# Design review: a nanobody against nitrate reductase molybdenum cofactor assembly chaperone

The target is a bacterial nitrate reductase molybdenum cofactor assembly chaperone.

Target sequence: MKDTYALIAELWCSPPETDTEREEIKHDAEKVVERLKSTDEEIVTLLSRFLRENAISEEDYIDLFELEPQCPLYLGSHTYDEPKTCANAAVSDRNGYMIELVGIYKHFGQKLDGKELPDYLPLMVDFLSLTAESKDDPVRDKLIREYFLPFLPPMRSRLEELKTPYLYLLDALEKVVNVELKTQPQP

Starting nanobody, numbered sequentially along the chain: QVQLQESGGGLVQPGGSLRLSCIASGRNALIRTMGWFRQVPGKERTFVSGIRLLLGFPYYVNSVKGRFTISRDRAKNTVYLQMNSLKPEDTAVYYCAADVLLGDPLYWGQGTQVTVSS

The two are predicted to dock like this:
Amino acid sequence: MKDTYALIAELWCSPPETDTEREEIKHDAEKVVERLKSTDEEIVTLLSRFLRENAISEEDYIDLFELEPQCPLYLGSHTYDEPKTCANAAVSDRNGYMIELVGIYKHFGQKLDGKELPDYLPLMVDFLSLTAESKDDPVRDKLIREYFLPFLPPMRSRLEELKTPYLYLLDALEKVVNVELKTQPQP
Amino acid sequence: QVQLQESGGGLVQPGGSLRLSCIASGRNALIRTMGWFRQVPGKERTFVSGIRLLLGFPYYVNSVKGRFTISRDRAKNTVYLQMNSLKPEDTAVYYCAADVLLGDPLYWGQGTQVTVSS
Repeated sequence: MKDTYALIAELWCSPPETDTEREEIKHDAEKVVERLKSTDEEIVTLLSRFLRENAISEEDYIDLFELEPQCPLYLGSHTYDEPKTCANAAVSDRNGYMIELVGIYKHFGQKLDGKELPDYLPLMVDFLSLTAESKDDPVRDKLIREYFLPFLPPMRSRLEELKTPYLYLLDALEKVVNVELKTQPQP
Repeated sequence: QVQLQESGGGLVQPGGSLRLSCIASGRNALIRTMGWFRQVPGKERTFVSGIRLLLGFPYYVNSVKGRFTISRDRAKNTVYLQMNSLKPEDTAVYYCAADVLLGDPLYWGQGTQVTVSS
């Protein structure tokens, strides 16, 4: 589970600038996926399909996820309305969500360096990788059930509308999380 | 293959400071964590400090907590180890290490000597 979460977090990050570098990363990711074959066949199939079909350039990645994004990578932004005034910003539901996430990270001894918001999807997934061996901790379970899984459906709907290979990456992520919640993680 | 290049080692008096750097190149693998091990002649390499590149969460062995600080520059694929309040027992060859996703063995640098003596 730990390595699967870490791979998914890395695959959500911006691709490198050159075709050569993108092919090298794809090749390395394919090697990692091949080593996951004994874990779950559906997860391997979804990740392999993502790698085969995703040829996104850095420019298209920015268009999709970052600058005036078609699909923001911040989970709270899909569920909560953004405030229109400074006063509304202080009491927004998304700000409450992010405060809860910061508290969860602190529980595991982690302090964000301030470079990303706490609801940034690659950061949240990498945190699941970091804490994968703490599956018995009720705070980790609360993160998954209350602050992670319920926030994916609006993002899924957006990725479906856009018909992007990132839908397969999201499907793989949801499968990993659901396998963890239903069964003991494989060694 | 990931290639790691250390720099910043040297000779320093007790209580002094050094800053080690490690640059990763040849990015043929997905690096998860970078960090430092050290080795005294005749003994095994031991963990000193590590940091996750994406999140920036640092880890330290107890003997260096409060004296050493690890940091990263994700854009440059570089990690730094600021070593303050150096003691003679910190004398060792310091190796940069990188952990890749499902990369069973760690990748290692060539090592840089740190010597703390009066």

All structures and outcomes here are computed predictions, and none has been measured.

## CDR2 and the surface around target D126

The first mutant is L55M, in CDR2, where the binder's leucine rests against target L123 and D126. The takeaway for L55M is that predicted binding improves greatly. Methionine keeps both contacts and adds target Y120 and P122, probably because its longer, flexible chain reaches surface that leucine cannot. This mutant becomes the reference, the design on which further mutations are made and judged.

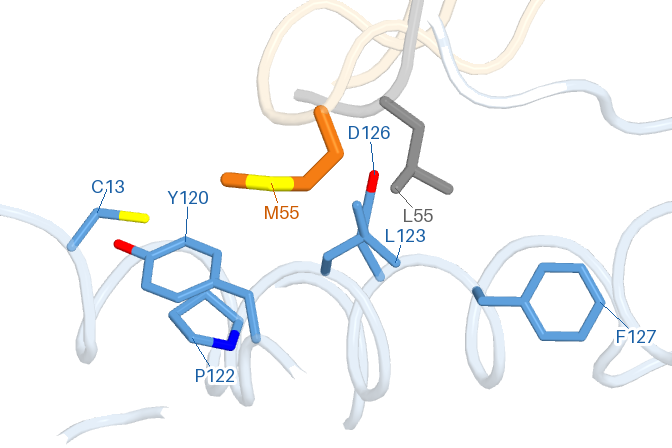
L55M, with the old side chain in gray, the new one in orange, and target residues including Y120, P122, L123 and D126 in blue. These views use one predicted model apiece and draw its polar contacts as dashes; the discussion ignores those that don't recur across predictions.

L54I alters the neighboring leucine, which touches target A9, E10, C13 and D126. The change seems to hurt predicted binding and is dropped. Isoleucine keeps those partners and adds P122, but binder M55 loses target Y120 and binder R52 loses its hydrogen bond to target S129. Branching near the backbone may nudge the loop's other side chains out of place.

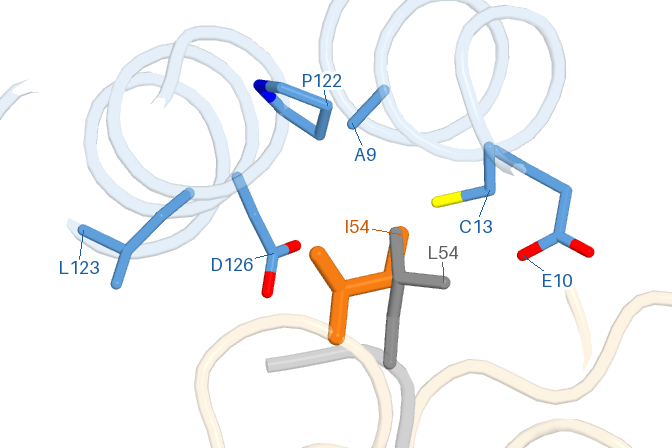
L54I with target A9, E10, C13, P122 and D126.

F57G removes a ring that lies across target Q110, L123, D126, F127 and L130. This variant loses a great deal of predicted affinity, so the reference stands. No reliable bound structure emerges, which leaves no new contacts to inspect. Losing the ring's cover over a largely hydrophobic patch is a plausible cause, and glycine may also loosen the loop.

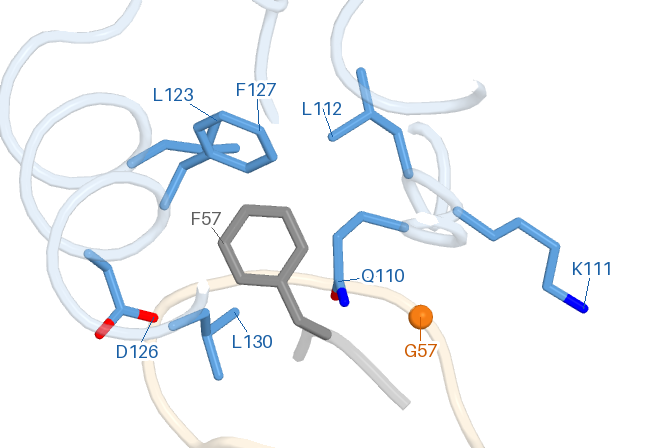
F57G with target Q110, L123, F127 and L130.

## CDR1 and the helix around target D28

A29D changes a CDR1 alanine that has no consistent contact with the target. With A29D engineered in, the target is expected to find the binder a far looser partner, and the mutation is discarded. The complex cannot be placed with confidence. Target E21, E24 and D28 lie nearby, so repulsion of the added negative charge is a reasonable guess.

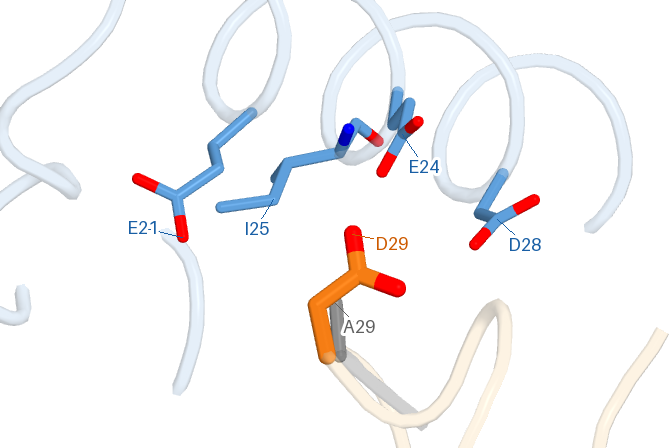
A29D with target E21, E24, I25 and D28.

## CDR2 positions 52, 54 and 57

L54P replaces the leucine that meets target A9, E10, C13 and D126. Given L54P, the binder is predicted to bind about as well as before, and the reference is unchanged. Proline retains only D126, while binder N28 gains hydrogen bonds to target H27 and D28. Those gains may offset the lost packing, and the contacts of position 54 alone do not explain why proline fares better than isoleucine.

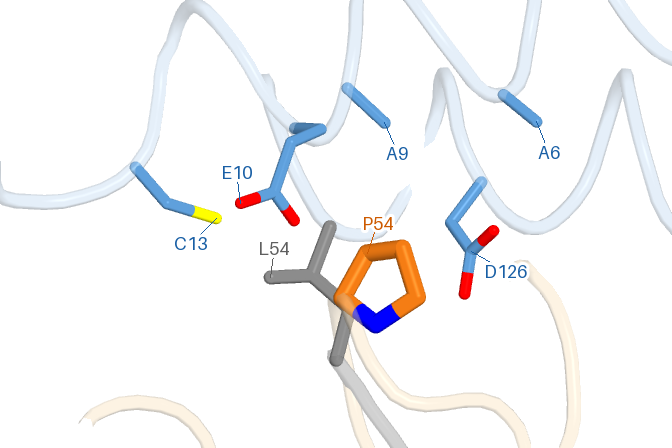
L54P with target A9, E10, C13 and D126.

R52I replaces an arginine that forms a salt bridge with target D126, hydrogen bonds to S129 and leans on L130. In this variant, modelled recognition of the target is much poorer, so arginine stays. Isoleucine keeps only L130, and binder R32 loses its salt bridge to target D3. A nonpolar group here may leave the target's D126 and S129 poorly satisfied.

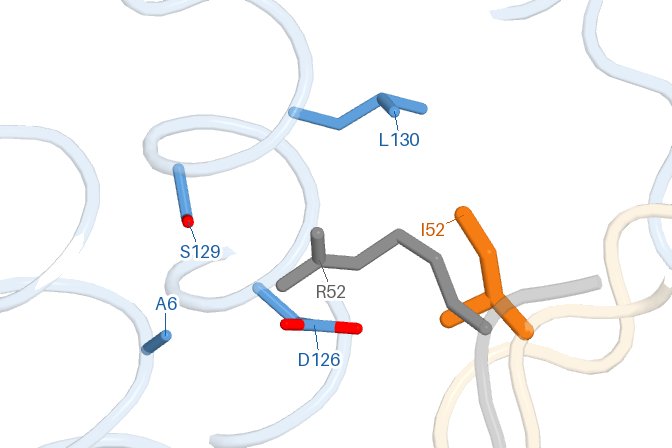
R52I with target D126, S129 and L130.

R52D reverses the charge of that same partner of target D126, S129 and L130. The takeaway is that predicted binding holds steady, and the reference keeps arginine. Aspartate touches L130 but sits near the like charge of D126, and the bridge from binder R32 to target D3 is again lost. The contacts do not explain this tolerance, though the contrast with isoleucine suggests that polarity matters more than the sign of the charge.

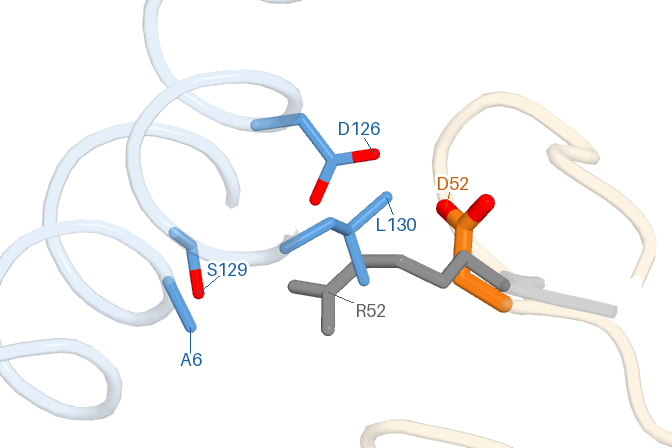
R52D with target D126, S129 and L130.

F57S puts a small polar residue in place of the ring spanning target Q110, L123, D126, F127 and L130. The change appears to hurt computed binding and is not kept. Serine hydrogen bonds to Q110, as does binder Y59, but these bonds probably cannot replace the ring's broad hydrophobic contact.

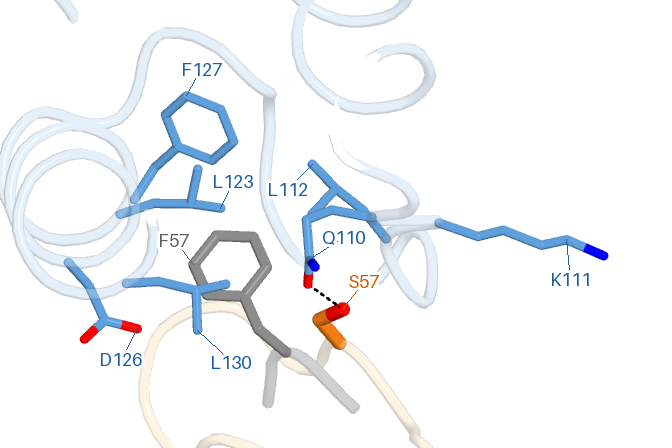
F57S with target Q110, L123, F127 and L130.

## CDR3 and the target's N-terminal helix

L101I changes a CDR3 leucine that sits against target A6, L7 and V32. The variant gains predicted affinity and becomes the reference. Isoleucine holds those contacts and adds target D3, which binder L102 now also touches and engages through a backbone hydrogen bond. The different branching may seat the loop more snugly against the helix.

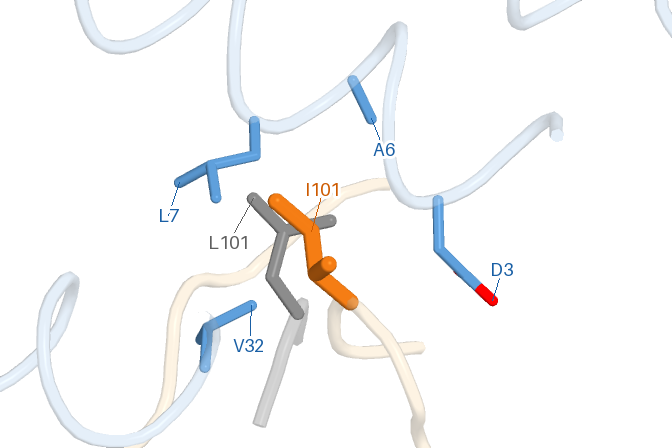
L101I with target D3, A6, L7 and V32.

## CDR2 beside target Y120 and P122

M55L restores the starting leucine where methionine contacts target Y120, P122, L123 and D126. With M55L built in, the binder is predicted to be a looser partner, so methionine stays. Leucine again reaches only L123 and D126. This supports the idea that methionine's reach matters, with either leucine or isoleucine at binder position 101.

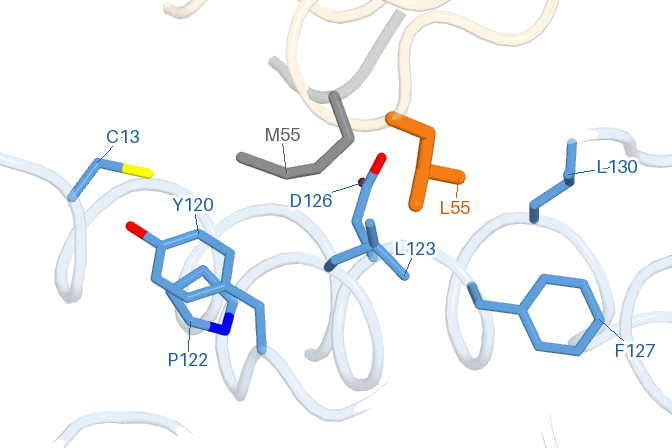
M55L with target Y120, P122, L123 and D126.

## CDR1 and CDR3 along target E21 to L36

A29R+L102G changes two loops at once. Binder A29 only grazes target D28, while binder L102 lies against target D3, V32, R35 and L36 and makes backbone hydrogen bonds to D3 and R35. Given both mutations, the binder is expected to bind better, and this mutant becomes the reference.

The new arginine runs along target E21, E24 and I25, with salt bridges to both glutamates and a backbone hydrogen bond to D28. Glycine gives up leucine's packing but keeps its backbone bonds. Charge pairing with the acidic helix is a plausible source of the gain, but neither mutation is tested alone, so neither can take the credit.

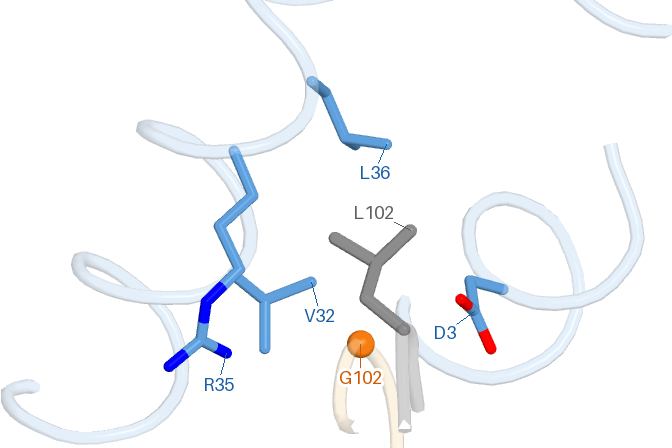
L102G, from A29R+L102G, with target D3, V32, R35 and L36.

## CDR2 position 53

L53W enlarges a binder residue that makes no lasting contact with the target. In this variant, predicted recognition is poorer, and leucine is retained. Tryptophan finds no stable partner either. Contacts shift elsewhere, with binder R29 losing its packing against target E24 and binder L30 against target E10, but they offer no clear explanation.

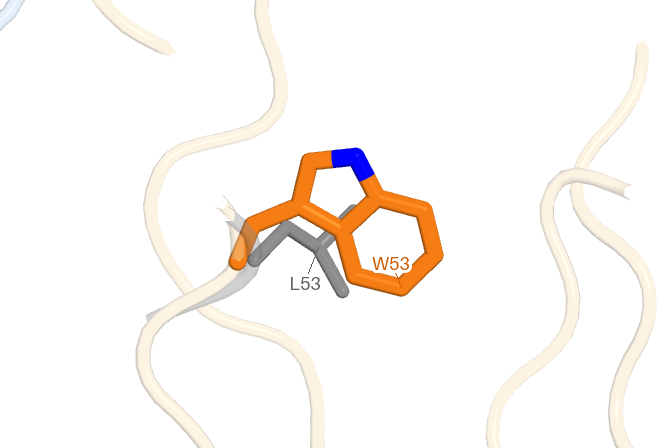
L53W, with no target residue close enough to be drawn.

## CDR1 positions 28 and 29, and CDR3 position 99

R29K swaps out the arginine that bridges to target E21 and E24 and also contacts I25 and D28. The takeaway for R29K is that computed binding stays about level, and the reference is unchanged. Lysine keeps the packing against E24 and I25 and the backbone bond to D28, without either salt bridge. Those particular bridges therefore look dispensable, and a long, positive side chain may be enough.

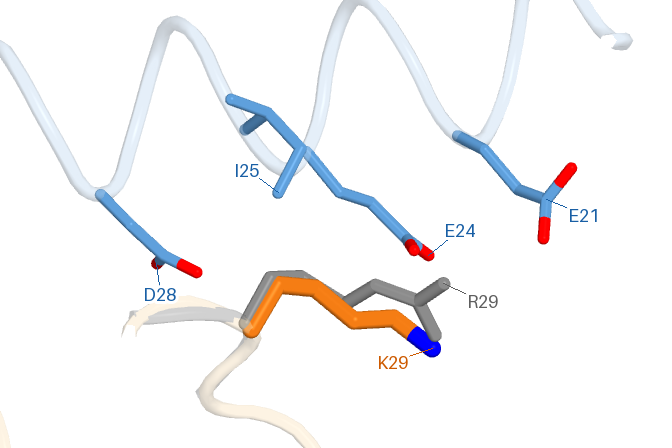
R29K with target E21, E24, I25 and D28.

N28T+D99E changes binder N28, which just brushes target D28, and binder D99, which has no regular target contact. The pair seems to do little to predicted binding and is not carried forward. Neither new residue holds a contact. Binder R29 loses its salt bridges while binder R27 gains one to target D28, which may be a roughly even trade.

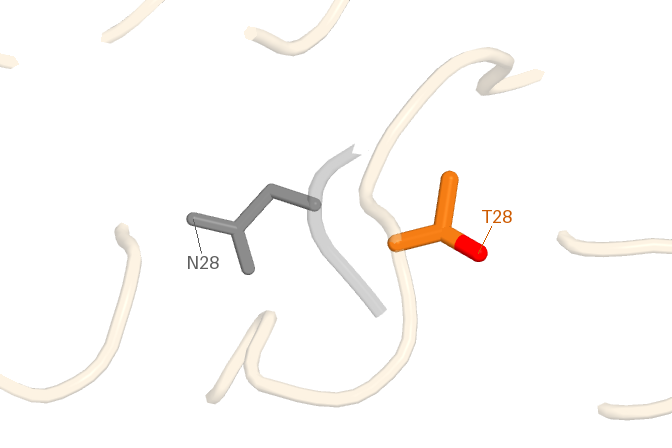
N28T, with the old binder laid onto the new pose and no target residue close enough to be drawn.

## CDR2 against target Q110 and D126 to L130

R52G strips away the side chain that engages target D126, S129 and L130. Given R52G, the binder is predicted to bind worse, and the reference stands. Glycine makes only a glancing contact with L130, and salt bridges from binder R29 and R32 to target E24 and D3 disappear. Together with the isoleucine and aspartate mutants, this suggests that the site prefers a polar side chain.

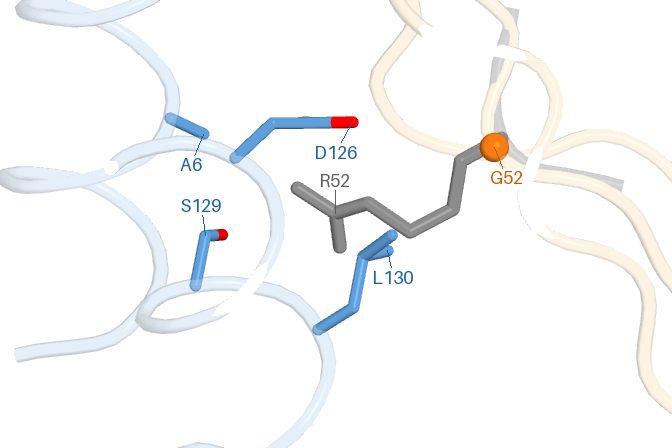
R52G with target D126, S129 and L130.

F57N substitutes an amide for the ring that covers target Q110, L123, D126, F127 and L130. With F57N, the target is expected to find the binder a looser partner, so phenylalanine stays. Like serine, asparagine only hydrogen bonds to Q110, and the lost hydrophobic contact is again the likely cost.

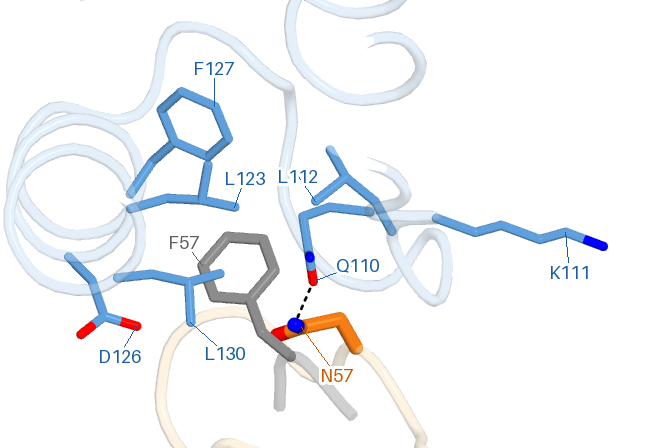
F57N with target Q110, L123, F127 and L130.

## The whole interface

The best design is A29R+L55M+L101I+L102G. It is predicted to bind far better than the starting nanobody, and its interface is modelled with confidence.

Final sequence: QVQLQESGGGLVQPGGSLRLSCIASGRNRLIRTMGWFRQVPGKERTFVSGIRLLMGFPYYVNSVKGRFTISRDRAKNTVYLQMNSLKPEDTAVYYCAADVIGGDPLYWGQGTQVTVSS

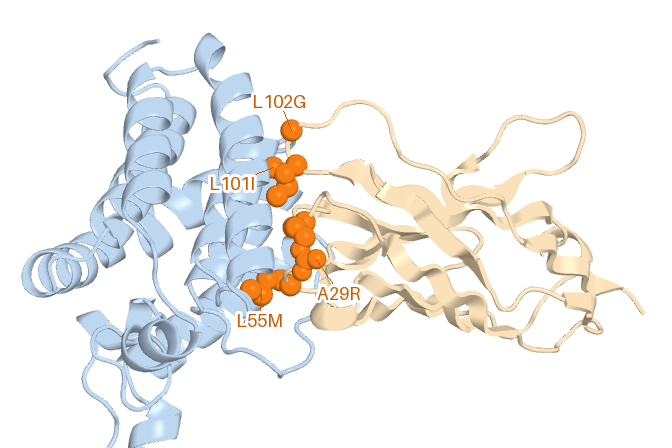
The final complex, with the target in pale blue, the binder in pale orange and the side chains that differ from the start as orange spheres.

The predictions favor a binder whose CDR2 covers the hydrophobic surface around target D126. That means a large nonpolar side chain such as F57 over target L123, F127 and L130, and the long, flexible M55 reaching target Y120 and P122. Binder position 52 does best with a charged residue, arginine or aspartate, and position 54 accepts leucine or proline.

In CDR3, they favor I101 against target D3, A6, L7 and V32. In CDR1, they favor arginine or lysine at position 29, facing the target's acidic helix, although that benefit is seen only alongside G102, which contacts the target through backbone hydrogen bonds.

The same predictions advise against aspartate at binder position 29, isoleucine or glycine at 52, tryptophan at 53, isoleucine at 54, a return to leucine at 55, and glycine or small polar residues at 57.